Interviewer: The target is a DUF3438 family protein: TLEAVPGVHPVSHHLPGRITTLYPSALLTVTPLAAWGAGGRTVVALKLTSTVSRKVVLDPRALQGNFVTATFQHRWLGPAGTPEDTTTLYLVTEGRPDKAFIAEPARRNATAVHKTGGSVRREVSRAD

The starting antibody Fv, numbered sequentially along each chain, is: VH: EVQLVESGGGLVQPGGSLRLSCSASGFDFGDYFMHWVRQVPGKGLVWISFTDSDGDYAAYADSVRGRFIISRDNAKNTLYLEMNNLRGEDTAVYYCARTSTKGLDWGQGTLVTVSS VL: DIQLTQSPDSLAVSLGERATINCKSSQSLYFSPIKLNFLNWYQQRPGQPPRLLIHWASTRASGVPDRFSGSGFGTDFTLTITSLQAEDVAIYYCQQSFSDVFTFGQGTKLEIK

Designer: Every structure and every verdict on binding here comes from prediction, not measurement.

Interviewer: How does the candidate with VH F33N and VH Y57F fare?

Designer: It ranks far worse than the start. VH F33 lies against target H9, G37 and G40, and VH Y57 also meets H9. The candidate has no reliable bound structure. Trading a broad ring for a small polar asparagine seems more disruptive than losing a hydroxyl, but the two effects aren't separated.

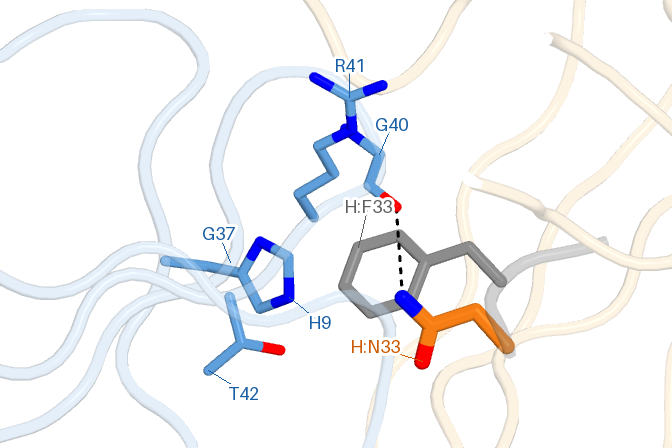
VH F33N is shown with the old side chain gray, the new one orange, and target H9, G37, G40, R41 and T42 blue. These views use one predicted model apiece and draw its polar contacts as dashes; the discussion ignores those that don't recur across predictions.

Interviewer: What about VL S97Y with VL S99Q?

Designer: That pair is predicted to destabilize the complex severely. VL S97 sits against target G39, while VL S99 just grazes target G7. Glycines let a binder come close to the backbone, so these particular side chains may not fit, though the model can't place the candidate with confidence.

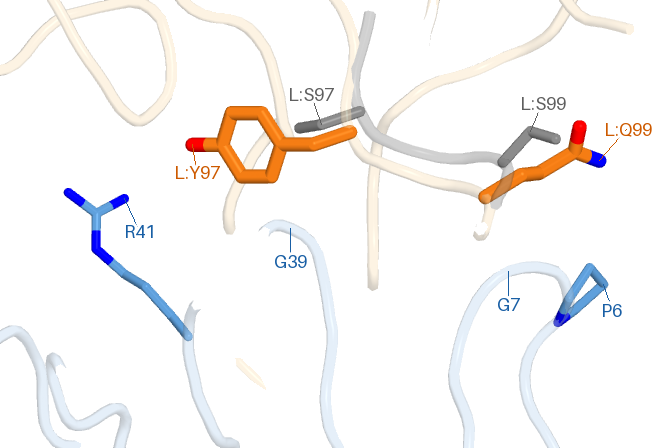
VL S97Y and S99Q appear with target P6, G7, G39 and R41.

Interviewer: And VH Y57P with VL D100T?

Designer: It ranks much worse, with no dependable binding position. Proline removes the ring that VH 57 rests on target H9 and could distort CDR-H2. Threonine puts a branched, neutral side chain where VL D100 meets target G7. Either could be responsible.

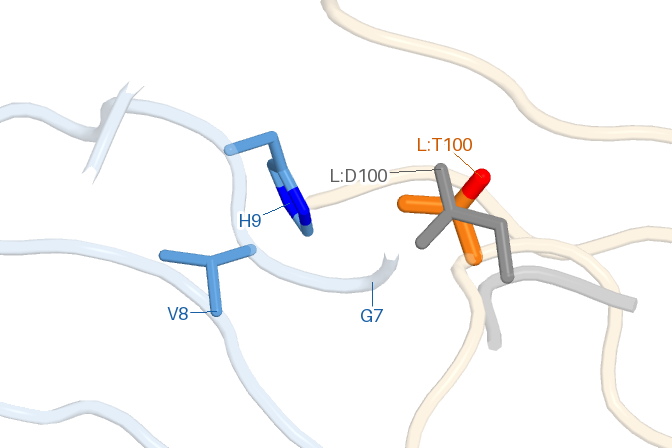
VL D100T is drawn beside target G7, V8 and H9.

Interviewer: What happens with VH D54E and VL F98H?

Designer: They are predicted to stabilize the complex, and both enter the parent sequence, the design that later candidates build on. VH D54 in CDR-H2 has no consistent contact, whereas glutamate, one carbon longer, hydrogen bonds to target H14. VL 98 only brushes target P6 and G7 either way. The added reach is the likelier explanation, although it isn't tested alone.

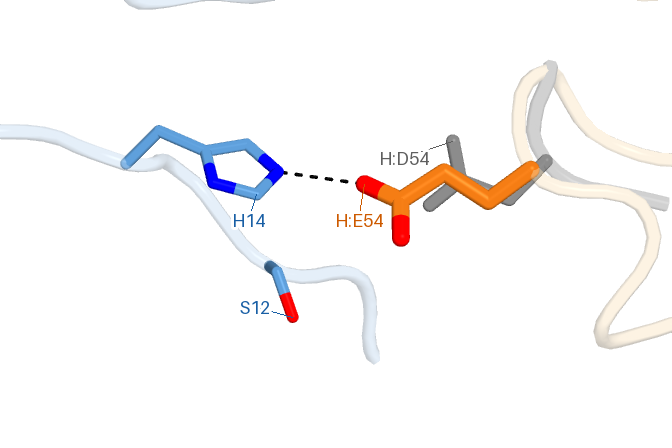
VH D54E is shown near target S12 and H14.

Interviewer: How about VH D52H with VL F102S?

Designer: This ranks far below the new parent sequence. VH D52 hydrogen bonds to target H9, and VL F102 lies against target G40. A bulkier histidine may spoil that bond, and serine gives up the ring, but there is no trustworthy structure to show which matters.

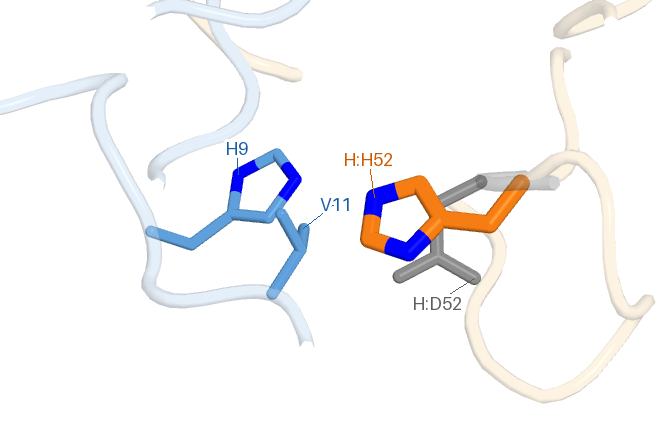
VH D52H appears with target H9 and V11.

Interviewer: What do VH F50N and VH T101R do?

Designer: They are predicted to destabilize the complex greatly, leaving its arrangement uncertain. VH F50 is another ring against target H9. VH T101 in CDR-H3 touches target V68 and hydrogen bonds to target E94 through both backbone and side chain. Arginine might seem a natural partner for glutamate, but it may be too long here, and the lost ring could matter as much.

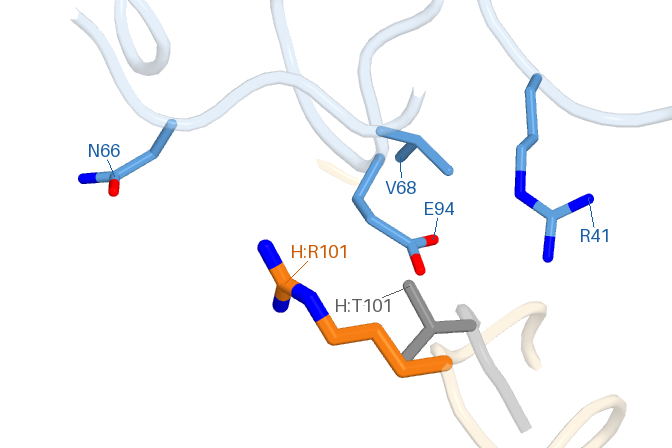
VH T101R is laid onto the earlier design's pose, with target R41, N66, V68 and E94.

Interviewer: And two glycines, VL L36G and VL S97G?

Designer: That candidate ranks far worse and finds no convincing placement. VL L36 has no lasting target contact, while VL S97 meets target G39. Removing both side chains may loosen CDR-L1 and CDR-L3 as well as costing that contact.

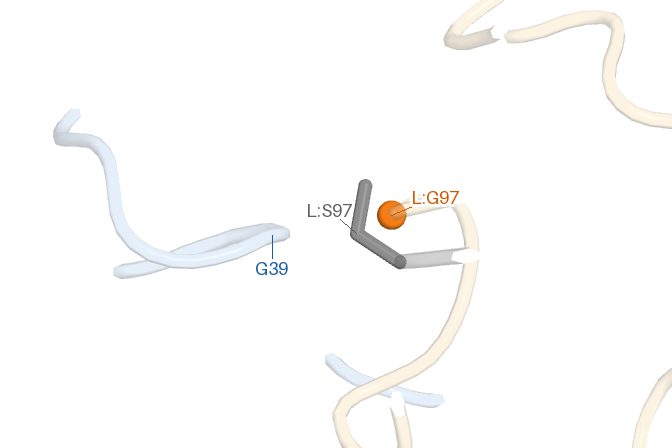
VL S97G is drawn next to target G39.

Interviewer: What about VH E54H with VL F102D?

Designer: The prediction is a strongly destabilized complex, too uncertain for reading new contacts. VH 54 gives up the glutamate that bonds to target H14, and VL 102 puts a charge where a ring meets target G40. Burying an unpaired carboxylate is generally costly, which may contribute.

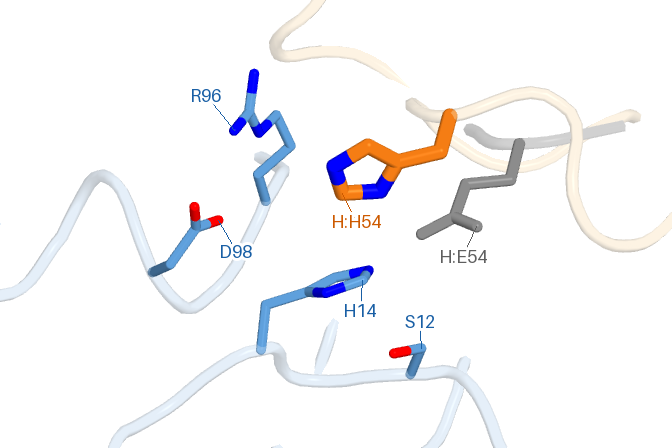
VH E54H is shown with target S12, H14, R96 and D98.

Interviewer: How do VL F31Y and VL F102Y compare?

Designer: They rank about the same, so the parent sequence stays. VL Y31 keeps target V8 and A38 and gains a hydrogen bond to W36, but loses L2 and V5. VL 102 goes from resting on target G40 to bonding with its backbone. Elsewhere, VH D31 loses its backbone bond to target R96, and VL P33 leaves target L2. Gains and losses appear to cancel.

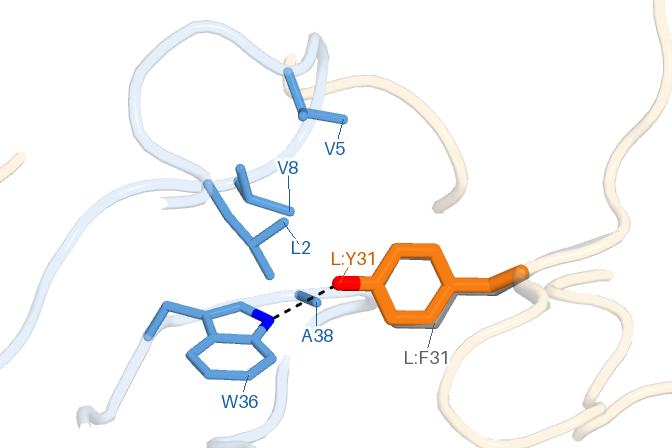
VL F31Y appears among target L2, V5, V8, W36 and A38.

Interviewer: What comes of VH F33Y with VL S97M?

Designer: It ranks better, and both replacements carry forward. VH Y33 keeps target G40, exchanges H9 and G37 for R41, and hydrogen bonds to T42 and the R41 backbone. VL M97 meets target G39, as serine does. Meanwhile VH E54 moves from target H14 to R96, and VH D31 shifts its backbone bond from target R96 to G95 and loses its packing with K99. The new hydroxyl plausibly suits this polar patch, but flexible methionine may contribute too.

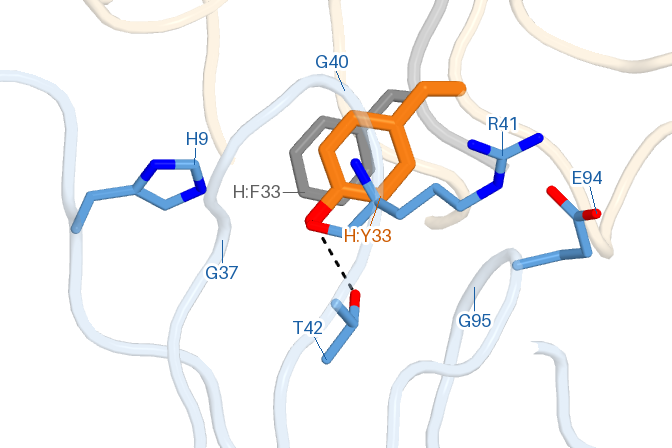
VH F33Y is drawn with target residues including H9, G40, R41 and T42.

Interviewer: And VH T99A with VL F31L?

Designer: These are predicted to stabilize the complex and join the parent sequence. VH 99 loses its hydrogen bond to the target G40 backbone, and VL 31 keeps target L2 but drops V8 and A38. VH Y33 also gives up target R41 and T42. In return, VH Y33 and H35 settle against target G39, with H35 bonding to its backbone. Smaller side chains may let that target loop seat differently, though the contacts alone don't explain the gain.

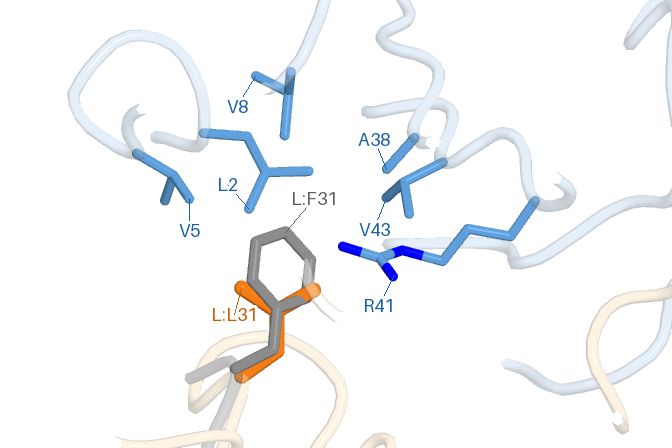
VL F31L is shown with target L2, V5, V8, A38, R41 and V43.

Interviewer: Where does VH S100G with VL H98Y land?

Designer: It ranks roughly level with the parent sequence and isn't kept. VH 100 only skims target G40 and E94 in either form. VL 98 bonds to target R41 through its own backbone, which tyrosine preserves. The added contact with target V5 brings no evident net benefit.

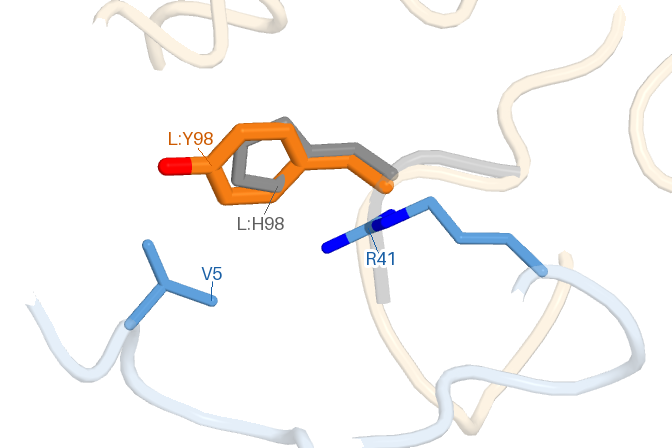
VL H98Y appears beside target V5 and R41.

Interviewer: What about VL P33E and VL I34D?

Designer: The pair ranks far worse. In CDR-L1, VL P33 covers target L2 and Y90, and VL I34 nestles against target V43, Y90 and V92. Neither acidic replacement holds a contact, and the antibody shifts, also separating VH H35, VH T101 and VL L31 from target G39, V92 and L2, respectively. This hydrophobic patch probably can't repay the cost of stripping water from charged groups.

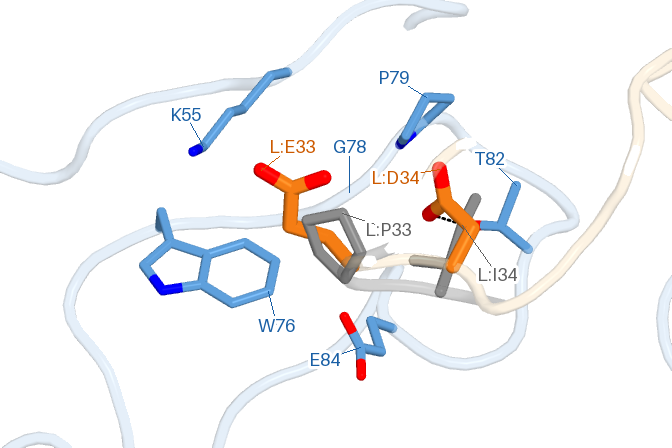
VL P33E and I34D are shown with the old binder laid onto the new pose, near target K55, W76, P79 and E84.

Interviewer: How does VH G30W with VL F102S fare?

Designer: Predicted stability is essentially unchanged, and the parent sequence stands. VH 30 hardly reaches target K99, even as tryptophan. VL 102 loses target G39, as does a hydrogen bond from VL D100. Possibly compensating, VH Y33 bonds to target T42, VH T101 bonds to target G40, and VL L31 touches target V5. The ring at VL 102 is thus dispensable here. That casts suspicion on VH D52H in the earlier pairing, although the parent sequence differs.

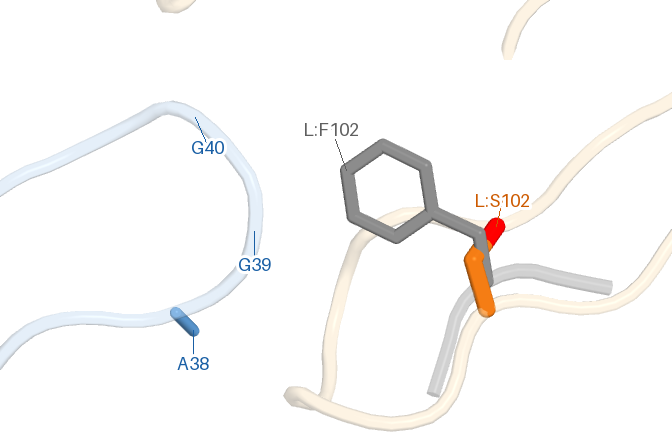
VL F102S is drawn with target A38, G39 and G40.

Interviewer: And VL F38Y with VL D100T?

Designer: They are predicted to destabilize the complex sharply, and no reliable structure emerges. VL F38 lies against target R41. VL D100 hydrogen bonds to target H9 and the backbones of G7 and G39, a network threonine may be unable to maintain. Both candidates containing VL D100T rank far worse, but each carries a second replacement.

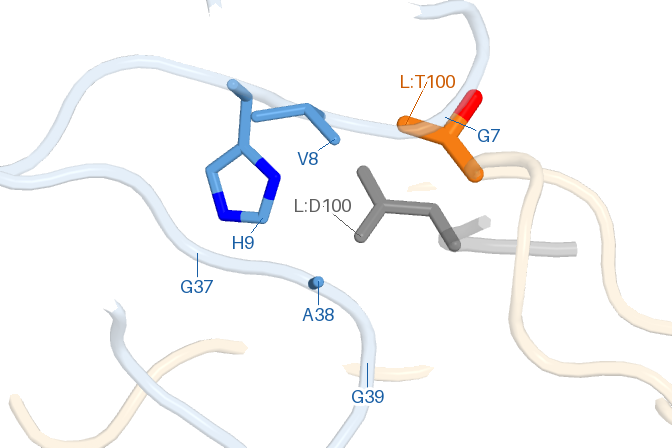
VL D100T appears with target G7, V8, H9, G37, A38 and G39.

Interviewer: What happens with VL I34L and VL K35R?

Designer: The ranking is about the same, so neither is adopted. VL L34 keeps target V43, Y90 and V92 and adds a backbone hydrogen bond to T71. VL 35 leaves target R126 and A127 to touch T71 and bond to the F72 backbone. Leucine presumably preserves the hydrophobic fit, while the new bonds give no clear advantage.

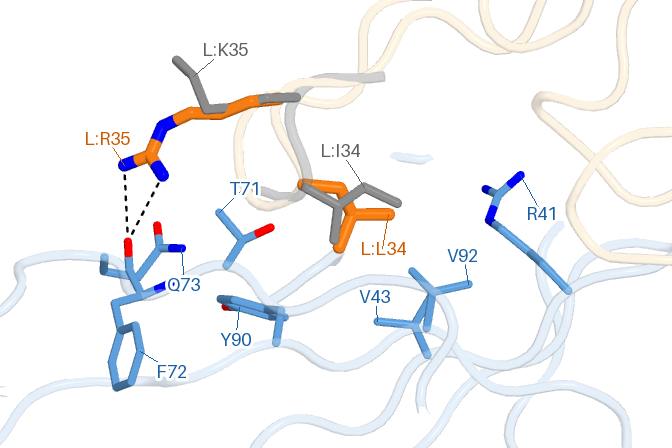
VL I34L and K35R are shown with target residues including V43, T71, F72, Y90 and V92.

Interviewer: Which design ranks best overall?

Designer: The one carrying VH F33Y, D54E and T99A with VL F31L, S97M and F98H. It ranks far better than the start, and its interface is confidently predicted. Its sequence is: VH: EVQLVESGGGLVQPGGSLRLSCSASGFDFGDYYMHWVRQVPGKGLVWISFTDSEGDYAAYADSVRGRFIISRDNAKNTLYLEMNNLRGEDTAVYYCARASTKGLDWGQGTLVTVSS VL: DIQLTQSPDSLAVSLGERATINCKSSQSLYLSPIKLNFLNWYQQRPGQPPRLLIHWASTRASGVPDRFSGSGFGTDFTLTITSLQAEDVAIYYCQQMHSDVFTFGQGTKLEIK

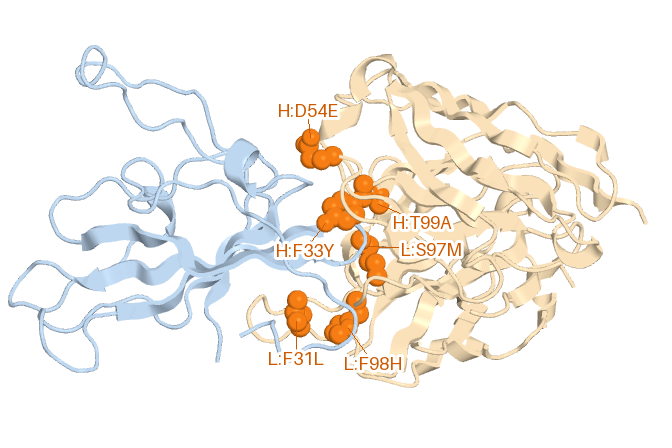
The whole final complex is shown with the target pale blue, the binder pale orange, and side chains that differ from the start as orange spheres.

Interviewer: So what does this target want from a binder?

Designer: The predictions favor aromatic rings at VH 33, 50 and 57 around target H9, with hydrogen bonds from VH Y33 and VL D100 to H9, and from VH H35 and VL D100 to the target G39 backbone. They favor nonpolar side chains at VL 31, 33 and 34 over target L2, V43, Y90 and V92, with either isoleucine or leucine at VL 34. Acidic VH D31 and E54 pair with target K99 and R96, compact VH T101 bonds to target E94, and the backbones of VL M97 and H98 hold target R41.

Because the replacements come in pairs, individual preferences remain inferences. Still, the predictions argue against acids on the hydrophobic patch, stripping the rings around target H9, glycine or tyrosine at VL 97, and threonine at VL 100. Extra hydrogen bonds don't reliably improve the ranking, and the favored design combines small VH A99 and VL L31 with a close fit around target G39 and G40.